# Fitting a nanobody to a helical face of a Bradyrhizobium amidase

The site on this Bradyrhizobium amidase, whose sequence may represent only one domain, poses a mixed chemical problem. Its helices display leucines, alanines and a phenylalanine among charged and amide side chains, so a binder has to cover nonpolar surface while accommodating polar neighbours. All structures and outcomes here are computational predictions, with no experimental confirmation.

Target sequence: MTMGLKRKRFKQKDSLETRLTQFARDMRRRADQKPPGDQRDAFLKRAYNADQAIDLERQLREHR

Starting nanobody: QWQLVESGGGLVQAGGSLRLSCTASGFGVRIEPAGWYRQTAGNEREWVAFIGVDGFTFYADSVKGRFTISRDNAKNTVYLQMNSLKPEDTAVYYCAARLSSGGRYAPYWGQGTPVTVSS

The two are predicted to dock like this:
């Protein structure tokens, strides 16, 4: 029995990019449910900040 | 020239705690989104924790509940508080961030700080 070996072949965890993408989508959905105003703007800002983080994650994978 | 510098790594017994710091240096530079990554010999660098500009956070499943990422913008520093450490947390820890000044920005990696958790 070789405990631990099978874990290297099990790569089902979501990447950071995937989690940031879903977060941005969720924030935009919540914004769409709000009238124009501070609450809507806060959700949109969170979504924009997540987009910038996705950009960073992609650049880091490129070693730049 | 802009850089990120990690500190706080070392040797600690299982169950112990460490706090890592990652400080940006350079004229007028600010840390934008940032994260912590770790790497063991022979393996790919894996994401550990992330913090956005507005303070939202994400954690890898393996560290959630034990690690906390935070930022202090006045000190241009991002932290990783690591509690309830396990031998499998042994790795070289890297911070990474987008740094900006004025209208310019670019991604940076720190040099890495080794953490060893003994049983």
């Amino acid at each position: 029995m070789t405990m631990g070996l099978k874990r290297k072949r099990f790569k089902q965890k979501d990447s950071l990019e995937t989690r940031l993408t879903q977060f941005a989508r969720d924030m935009r959905r919540r914004a769409d449910q709000k009238p124009p105003g501070d609450q809507r703007d806060a959700f949109l800002k969170r979504a924009y900040n997540a987009d910038q983080a996705i950009d960073l994650e992609r650049q880091l994978r490129e070693h730049r | 020239q802009w850089q990120l510098v990690e500190s706080g790594g070392g040797l600690v017994q299982a169950g112990g705690s460490l706090r890592l710091s990652c400080t940006a240096s350079g004229f007028g530079v600010r840390i934008e989104p940032a994260g912590w990554y770790r790497q063991t010999a022979g393996n790919e660098r894996e994401w550990v924790a992330f913090i956005g500009v507005d303070g939202f956070t994400f954690y890898a499943d393996s560290v959630k509940g034990r690690f906390t990422i935070s930022r202090d913008n006045a000190k241009n520093t991002v932290y990783l508080q690591m509690n309830s450490l396990k031998p499998e947390d042994t790795a070289v820890y890297y911070c990474a961030a987008r740094l900006s000044s004025g209208g310019r920005y670019a991604p940076y990696w720190g040099q890495g700080t080794p953490v060893t958790v003994s049983s």

Numbering is sequential along each chain rather than by an antibody scheme. At the start, the binder's Trp47, Phe50, Phe56 and Phe58 cover the target's Leu16, Arg19, Leu20 and Phe23. The binder's Pro33, Tyr37, Ala96, Arg98, Pro107 and Trp109 line the target helix from Ala53 to Leu60. Each mutant is compared with the reference, the best design so far, which is initially the starting nanobody. All mutations are in the binder.

## Asp54→Asn and Tyr108→Leu

Asp54 in CDR2 grazes the target's Arg46 and Asn49, and Tyr108 in CDR3 just reaches its Leu60. The mutant is predicted to bind worse and is dropped. Asn54 hydrogen-bonds to target Asn49, while Leu108 stays peripheral. Losing a negative charge near Arg46 may outweigh the new bond, though either mutation could be responsible.

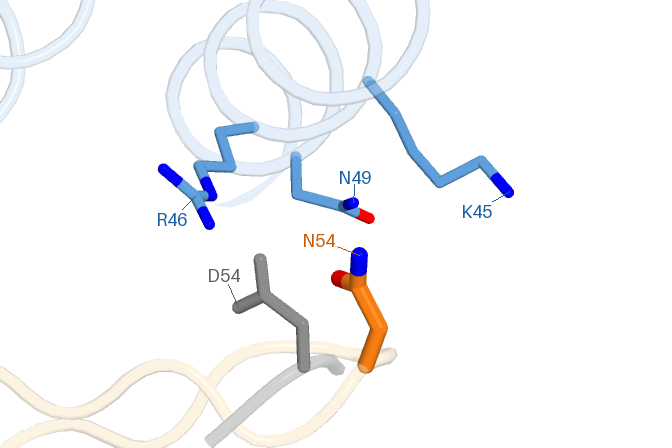
Asp54→Asn, with the old side chain gray, the new one orange, and target Lys45, Arg46 and Asn49 blue. In every panel, a dashed line is a polar contact in that particular model; some don't hold up in repeat predictions, and the text doesn't count them.

## Phe56→Tyr and Arg98→Leu

Phe56 in CDR2 rests on target Phe23, and Arg98 in CDR3 on target Leu56. Predicted affinity is about the same, so the reference stays. Tyr56 keeps Phe23 and hydrogen-bonds to the backbone of target Ala50, while Leu98 covers target Gln52 and Leu56. The mutations may each be neutral, or may offset one another.

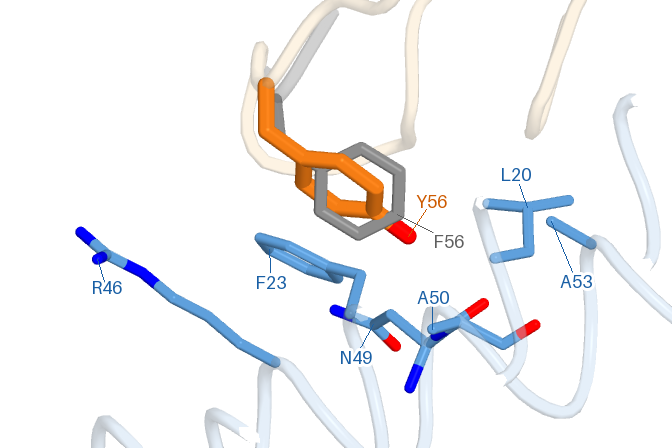
Phe56→Tyr among target residues including Phe23, Asn49 and Ala50.

## Phe58→Val and Pro107→Ala

Phe58 in CDR2 spans the target's Arg19, Leu20 and Phe23, and Pro107 in CDR3 meets its Gln59. The pair is computed to be neutral and is not kept. Val58 retains only Arg19, but Ala107 adds target Leu60, and binder Trp47 gains a backbone hydrogen bond with target Gln12. These gains may compensate for the missing ring.

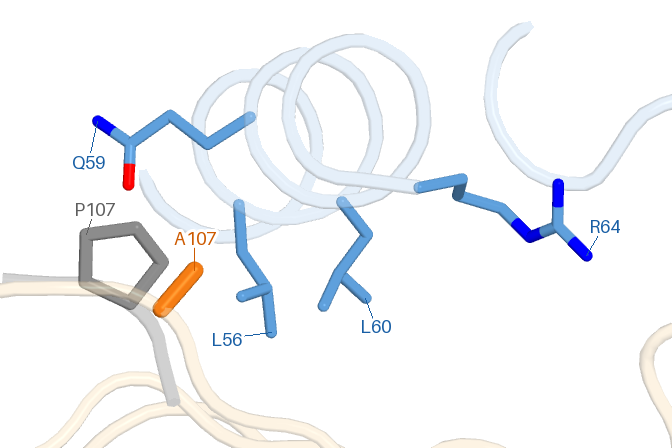
Pro107→Ala beside target Leu56, Gln59, Leu60 and Arg64.

## Asp54→Asn

Asp54, at the edge of target Arg46 and Asn49, now changes alone. Predicted affinity falls, and the aspartate stays. Asn54 only brushes target Lys45 and Asn49. Because the two side chains are nearly the same shape, the likely loss is the attraction between a carboxylate and the target's basic Lys45 and Arg46.

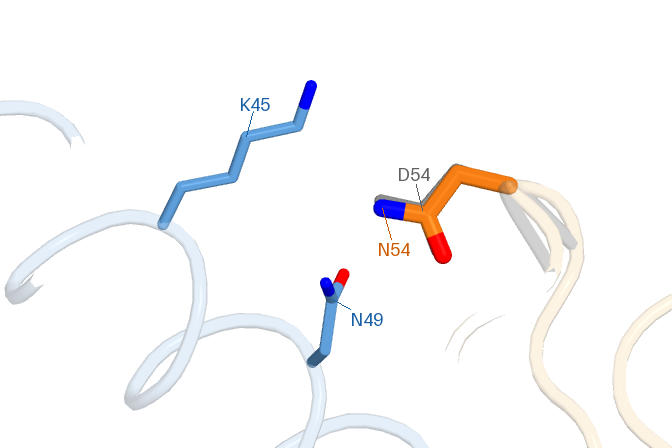
Asp54→Asn near target Lys45 and Asn49, with the old binder laid onto the new pose.

## Pro107→Glu

Pro107 lies against target Gln59. Glutamate leaves predicted binding essentially unchanged and is not adopted. It touches the target's Leu56 and Gln59 but sits near the like-charged Asp55, which now forms a salt bridge with binder Arg98. Repulsion and attraction may roughly cancel.

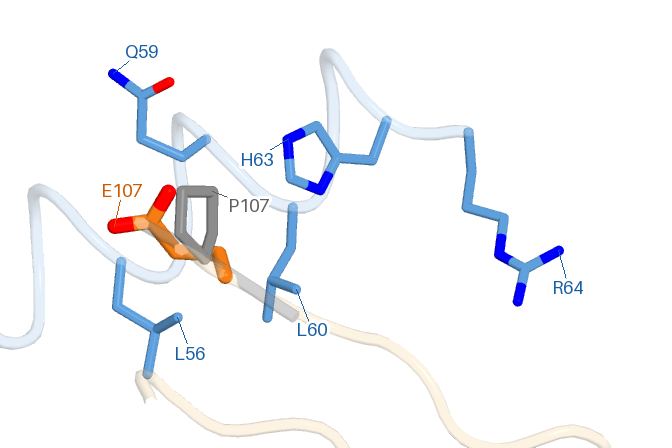
Pro107→Glu with target residues including Leu56, Gln59 and Leu60.

## Arg98→Asn

Arg98 leans on target Leu56. The mutation is expected to hurt and is discarded. Asn98 still touches Leu56, so the contacts alone do not explain the result. A short, polar amide may cover a leucine less well than arginine's long hydrocarbon stem.

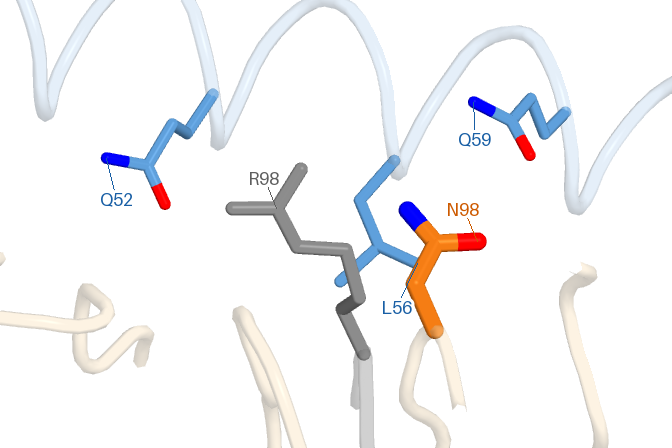
Arg98→Asn beside target Gln52, Leu56 and Gln59.

## Asp54→Phe and Phe56→Leu

Asp54 skirts the target's Arg46 and Asn49, while Phe56 contacts its Phe23. By the model, this mutant is less likely to bind, and the reference holds. Phe54 spreads over target Lys45, Tyr48 and Asn49, with a backbone hydrogen bond to the last, and Leu56 trades Phe23 for Arg46 and Asn49. The added packing apparently cannot replace the lost charge, the aromatic pairing, or both.

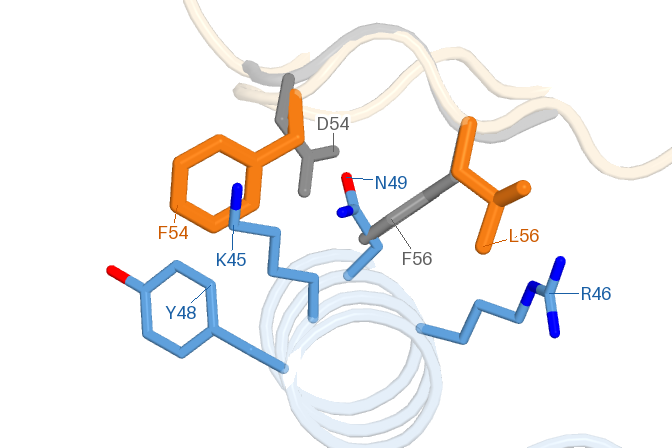
Asp54→Phe and Phe56→Leu near target Lys45, Arg46, Tyr48 and Asn49, with the old binder superimposed on the new pose.

## Tyr108→Phe

Tyr108 makes only glancing contact with target Leu60. Removing its hydroxyl is computed to make little difference, so tyrosine remains. Phe108 is equally marginal, which probably explains the tolerance. A salt bridge appears between binder Asp54 and target Arg46, without a net benefit.

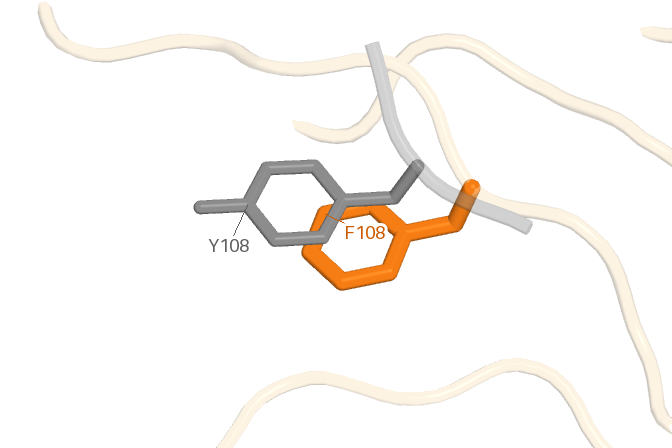
Tyr108→Phe, with no target residue close enough to be drawn.

## Asp54→Thr

Asp54 sits loosely beside target Arg46 and Asn49. Threonine is computed to be unfavorable and is not retained. It scarcely reaches Asn49, and binder Phe56 loses its contact with target Phe23. This again fits a role for the negative charge, perhaps also in positioning CDR2.

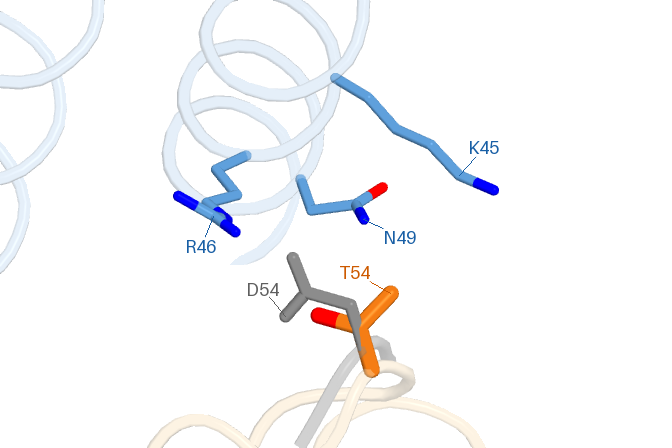
Asp54→Thr beside target Lys45, Arg46 and Asn49.

## Phe56→Tyr

Phe56, which lies against target Phe23, gains a hydroxyl with no accompanying mutation. Predicted affinity rises, and this mutant becomes the reference. Tyr56 preserves the ring contact, binder Val53 now meets target Asn49, and binder Trp47 makes a backbone hydrogen bond with target Gln12. The hydroxyl has no evident bonding partner here, so the benefit may come from a small change in seating. In hindsight, Arg98→Leu may have masked this gain earlier.

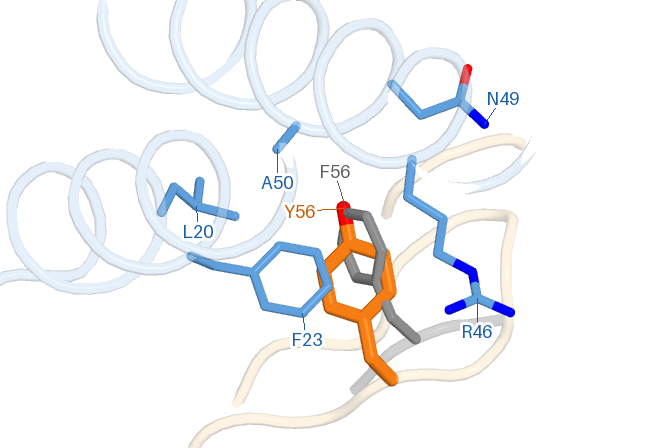
Phe56→Tyr with target Leu20, Phe23, Arg46, Asn49 and Ala50.

## Phe50→Lys and Pro107→Gln

Phe50 in CDR2 nestles among the target's Leu16, Leu20 and Ala53, and Pro107 touches its Gln59. The mutant is predicted to bind far worse and is rejected. Lys50 forms a salt bridge with target Glu57 but abandons both leucines. Gln107 contacts target Leu56 and Gln59, while binder Arg98 leaves Leu56. Putting a charge in place of a ring in a nonpolar cluster is the likeliest cause, although it is not tested alone.

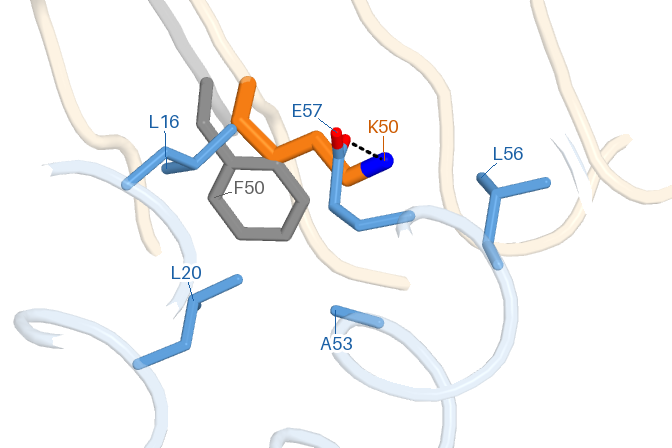
Phe50→Lys among target Leu16, Leu20, Ala53, Leu56 and Glu57.

## Pro33→Met and Arg98→His

Pro33 in CDR1 sits on target Ala53 and Leu56. In this reference, Arg98 touches Leu56 and hydrogen-bonds to the backbone of target Gln52. The pair is expected to hurt, so neither is kept. Met33 has the same partners as proline, and His98 stays on Leu56 but bonds to target Gln59 instead of Gln52. The cost could lie in losing proline's rigidity or arginine's reach.

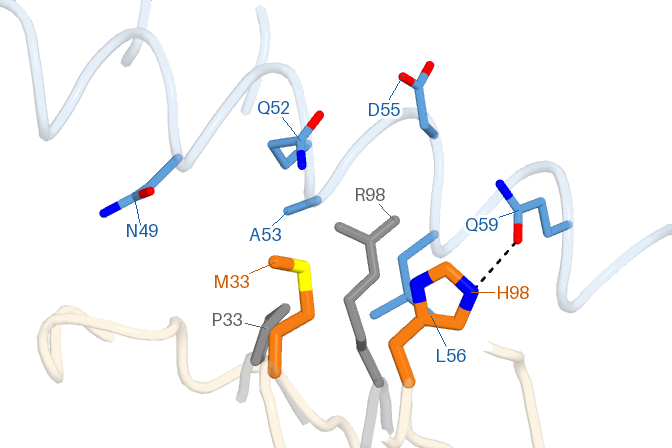
Pro33→Met and Arg98→His with target residues including Gln52, Ala53, Leu56 and Gln59.

## Gly52→Leu and Ala106→Gly

Neither Gly52 in CDR2 nor Ala106 in CDR3 has a consistent contact with the target. Predicted affinity rises sharply, and both mutations enter the reference. Leu52 settles against target Asn49 and Ala50, whereas Gly106 only skims target Gln59. Binder Phe50 gains target Leu56 and binder Arg104 hydrogen-bonds to target Gln52, while the bond from binder Trp47 to target Gln12 disappears. Leucine plausibly fills space that glycine left empty, but a more flexible CDR3 may also contribute.

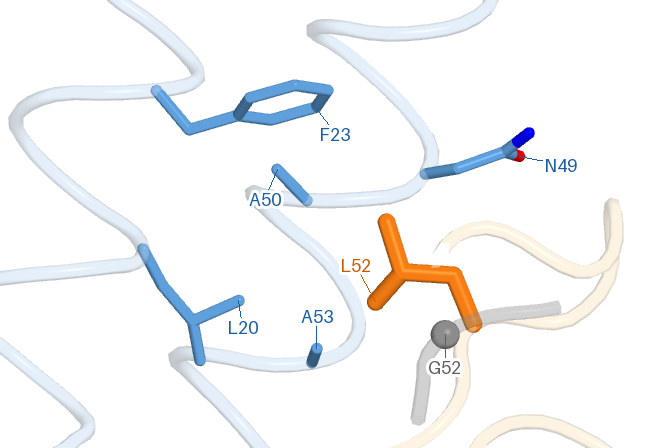
Gly52→Leu among target Leu20, Phe23, Asn49, Ala50 and Ala53.

## Val53→Thr and Tyr56→Ser

In CDR2, Val53 touches target Asn49 and Tyr56 touches target Phe23. Modelled binding is about level, and the reference is unchanged. Both new residues make only faint contact. Binder Tyr37 loses a hydrogen bond to target Glu57, while binder Arg98 gains a salt bridge with target Asp55. That bridge may compensate, or the ring at 56 may matter less once Leu52 is present.

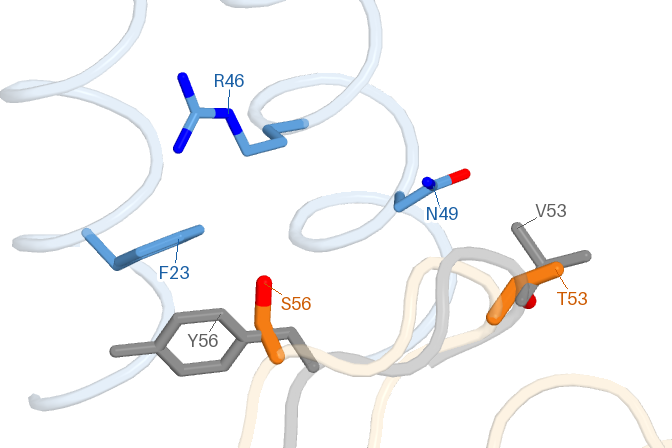
Val53→Thr and Tyr56→Ser near target Phe23, Arg46 and Asn49.

## Ser101→Asp and Arg104→Gly

In CDR3, Ser101 has no lasting target contact, and Arg104 hydrogen-bonds to target Gln52. The pair is computed to be neutral and is not carried forward. Neither new residue engages the target. The Arg104 bond therefore seems dispensable, as is common for polar contacts that water can replace.

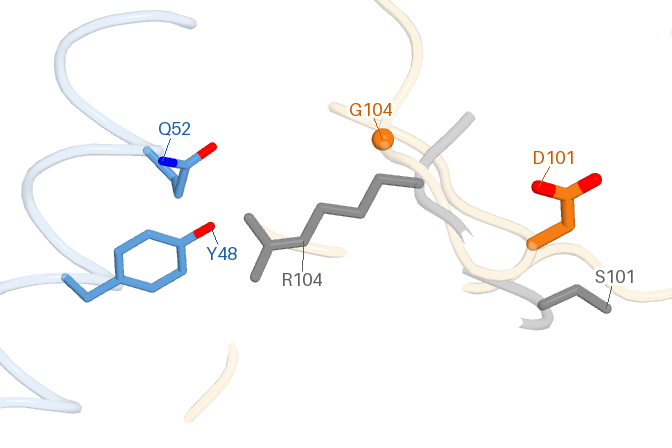
Ser101→Asp and Arg104→Gly with target Tyr48 and Gln52.

## Tyr56→Leu and Ala96→Trp

Tyr56 lies on target Phe23, and Ala96, at the base of CDR3, on target Leu60. The model makes this mutant less likely to bind, and it is set aside. Leu56 of the binder keeps Phe23. Trp96 covers the target's Leu56, Gln59 and Leu60 and bonds to its backbone, but binder Pro107 loses Leu60 and polar contacts around target Gln52 rearrange. The bulky indole may disturb a close fit, though the change at 56 could share the blame.

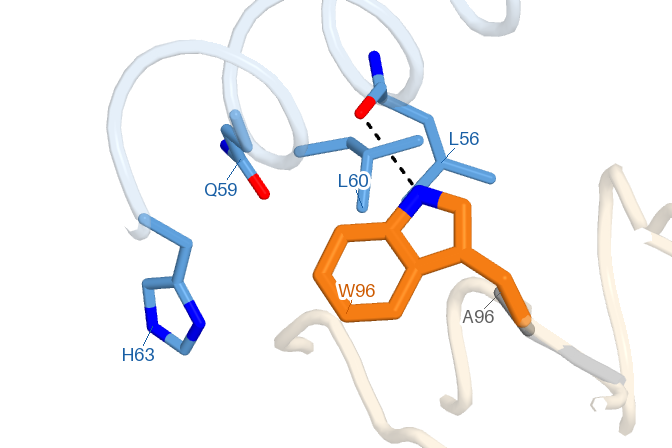
Ala96→Trp near target Leu56, Gln59, Leu60 and His63, with the old binder overlaid on the new pose.

## Phe58→Met and Tyr59→Lys

Phe58 covers target Arg19, Leu20 and Phe23, and its neighbour Tyr59 makes a backbone hydrogen bond with Arg19. Predicted affinity falls, so both aromatic residues stay. The mutant preserves these contacts and adds a salt bridge from binder Asp54 to target Arg46, leaving no obvious explanation. Methionine may pack less snugly, or lysine may be unwelcome near the positive Arg19.

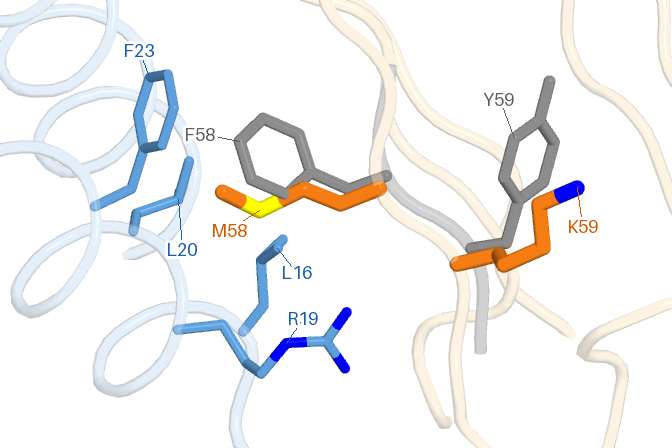
Phe58→Met and Tyr59→Lys beside target Leu16, Arg19, Leu20 and Phe23.

## Gly102→Ala

Gly102 in CDR3 has no regular partner on the target. Alanine is expected neither to help nor to hurt, and is not adopted. It also stays off the target, and the loop apparently accommodates the methyl group.

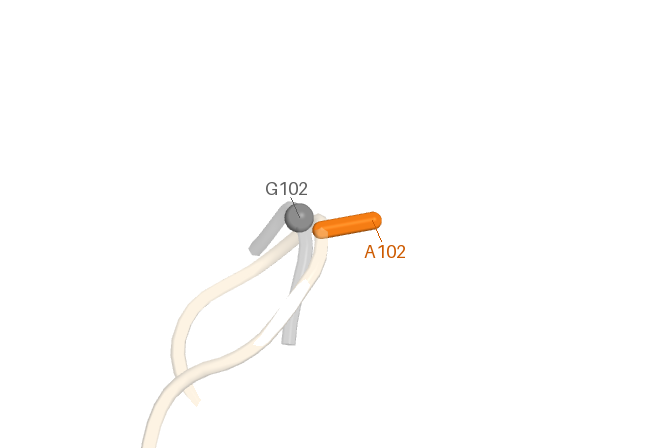
Gly102→Ala, with no target residue near enough to show.

## Arg98→Leu and Arg104→Gln

Arg98 rests on the target's Leu56 and hydrogen-bonds to its Gln59 and the backbone of its Gln52. Arg104 also bonds to Gln52. Predicted affinity holds roughly steady, and the reference stands. Gln104 disengages, Leu98 lies against Gln52 and Leu56, and binder Pro33 also reaches Gln52. Nonpolar packing seems able to substitute for the hydrogen bonds here.

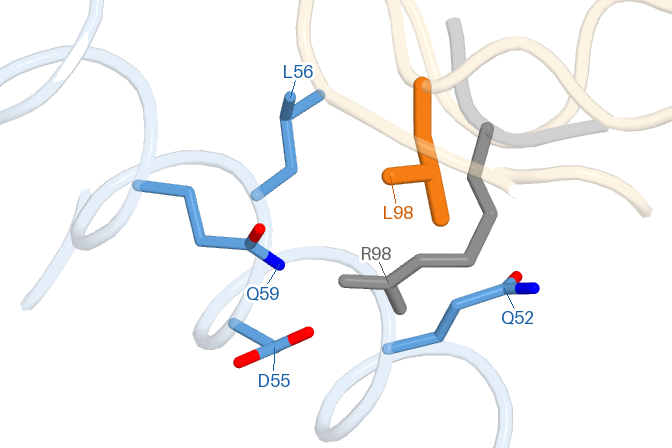
Arg98→Leu beside target Gln52, Asp55, Leu56 and Gln59.

## Gly52→Leu, Phe56→Tyr and Ala106→Gly together

The best design overall carries these three mutations. It is predicted to bind far better than the starting nanobody, with moderate confidence in the modelled interface.

Final sequence: QWQLVESGGGLVQAGGSLRLSCTASGFGVRIEPAGWYRQTAGNEREWVAFILVDGYTFYADSVKGRFTISRDNAKNTVYLQMNSLKPEDTAVYYCAARLSSGGRYGPYWGQGTPVTVSS

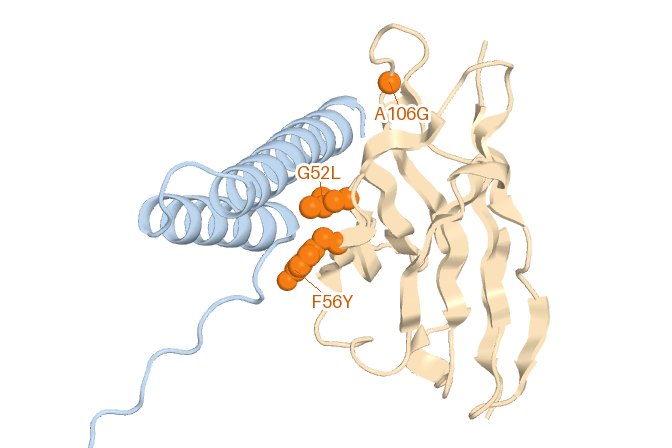
The whole final complex, with the target pale blue, the binder pale orange and the side chains that differ from the start as orange spheres.

## What the target wants from a binder

The predictions favor broad nonpolar coverage of the helices. The binder's aromatic Trp47, Phe50 and Phe58 cover the target patch from Leu16 to Phe23, while its Pro33, Tyr37, Ala96, Pro107 and Trp109 line the stretch from Ala53 to Leu60. The largest gain comes with leucine at binder position 52, against target Asn49 and Ala50, together with glycine at binder position 106. Tyrosine is preferred to phenylalanine at binder position 56, although serine is tolerated in a later double mutant.

Among polar binder residues, the predictions favor keeping Asp54 near the target's Lys45 and Arg46. Binder Tyr59 and Asp61 hold target Arg19 through a backbone hydrogen bond and a salt bridge, though Asp61 is never varied. Binder position 98 appears to suit a side chain with enough hydrocarbon to cover target Leu56, such as arginine or leucine. Binder positions 101, 102, 104, 107 and 108 each tolerate some change.

The predictions argue against neutralizing Asp54 or shortening Arg98 to asparagine. On the less direct evidence of double mutants, they also disfavor a charge at 50, great bulk at 96, and replacing Phe58 and Tyr59 together. An extra hydrogen bond or salt bridge is not enough to justify a mutation, since several mutants gain one and are still predicted to bind worse.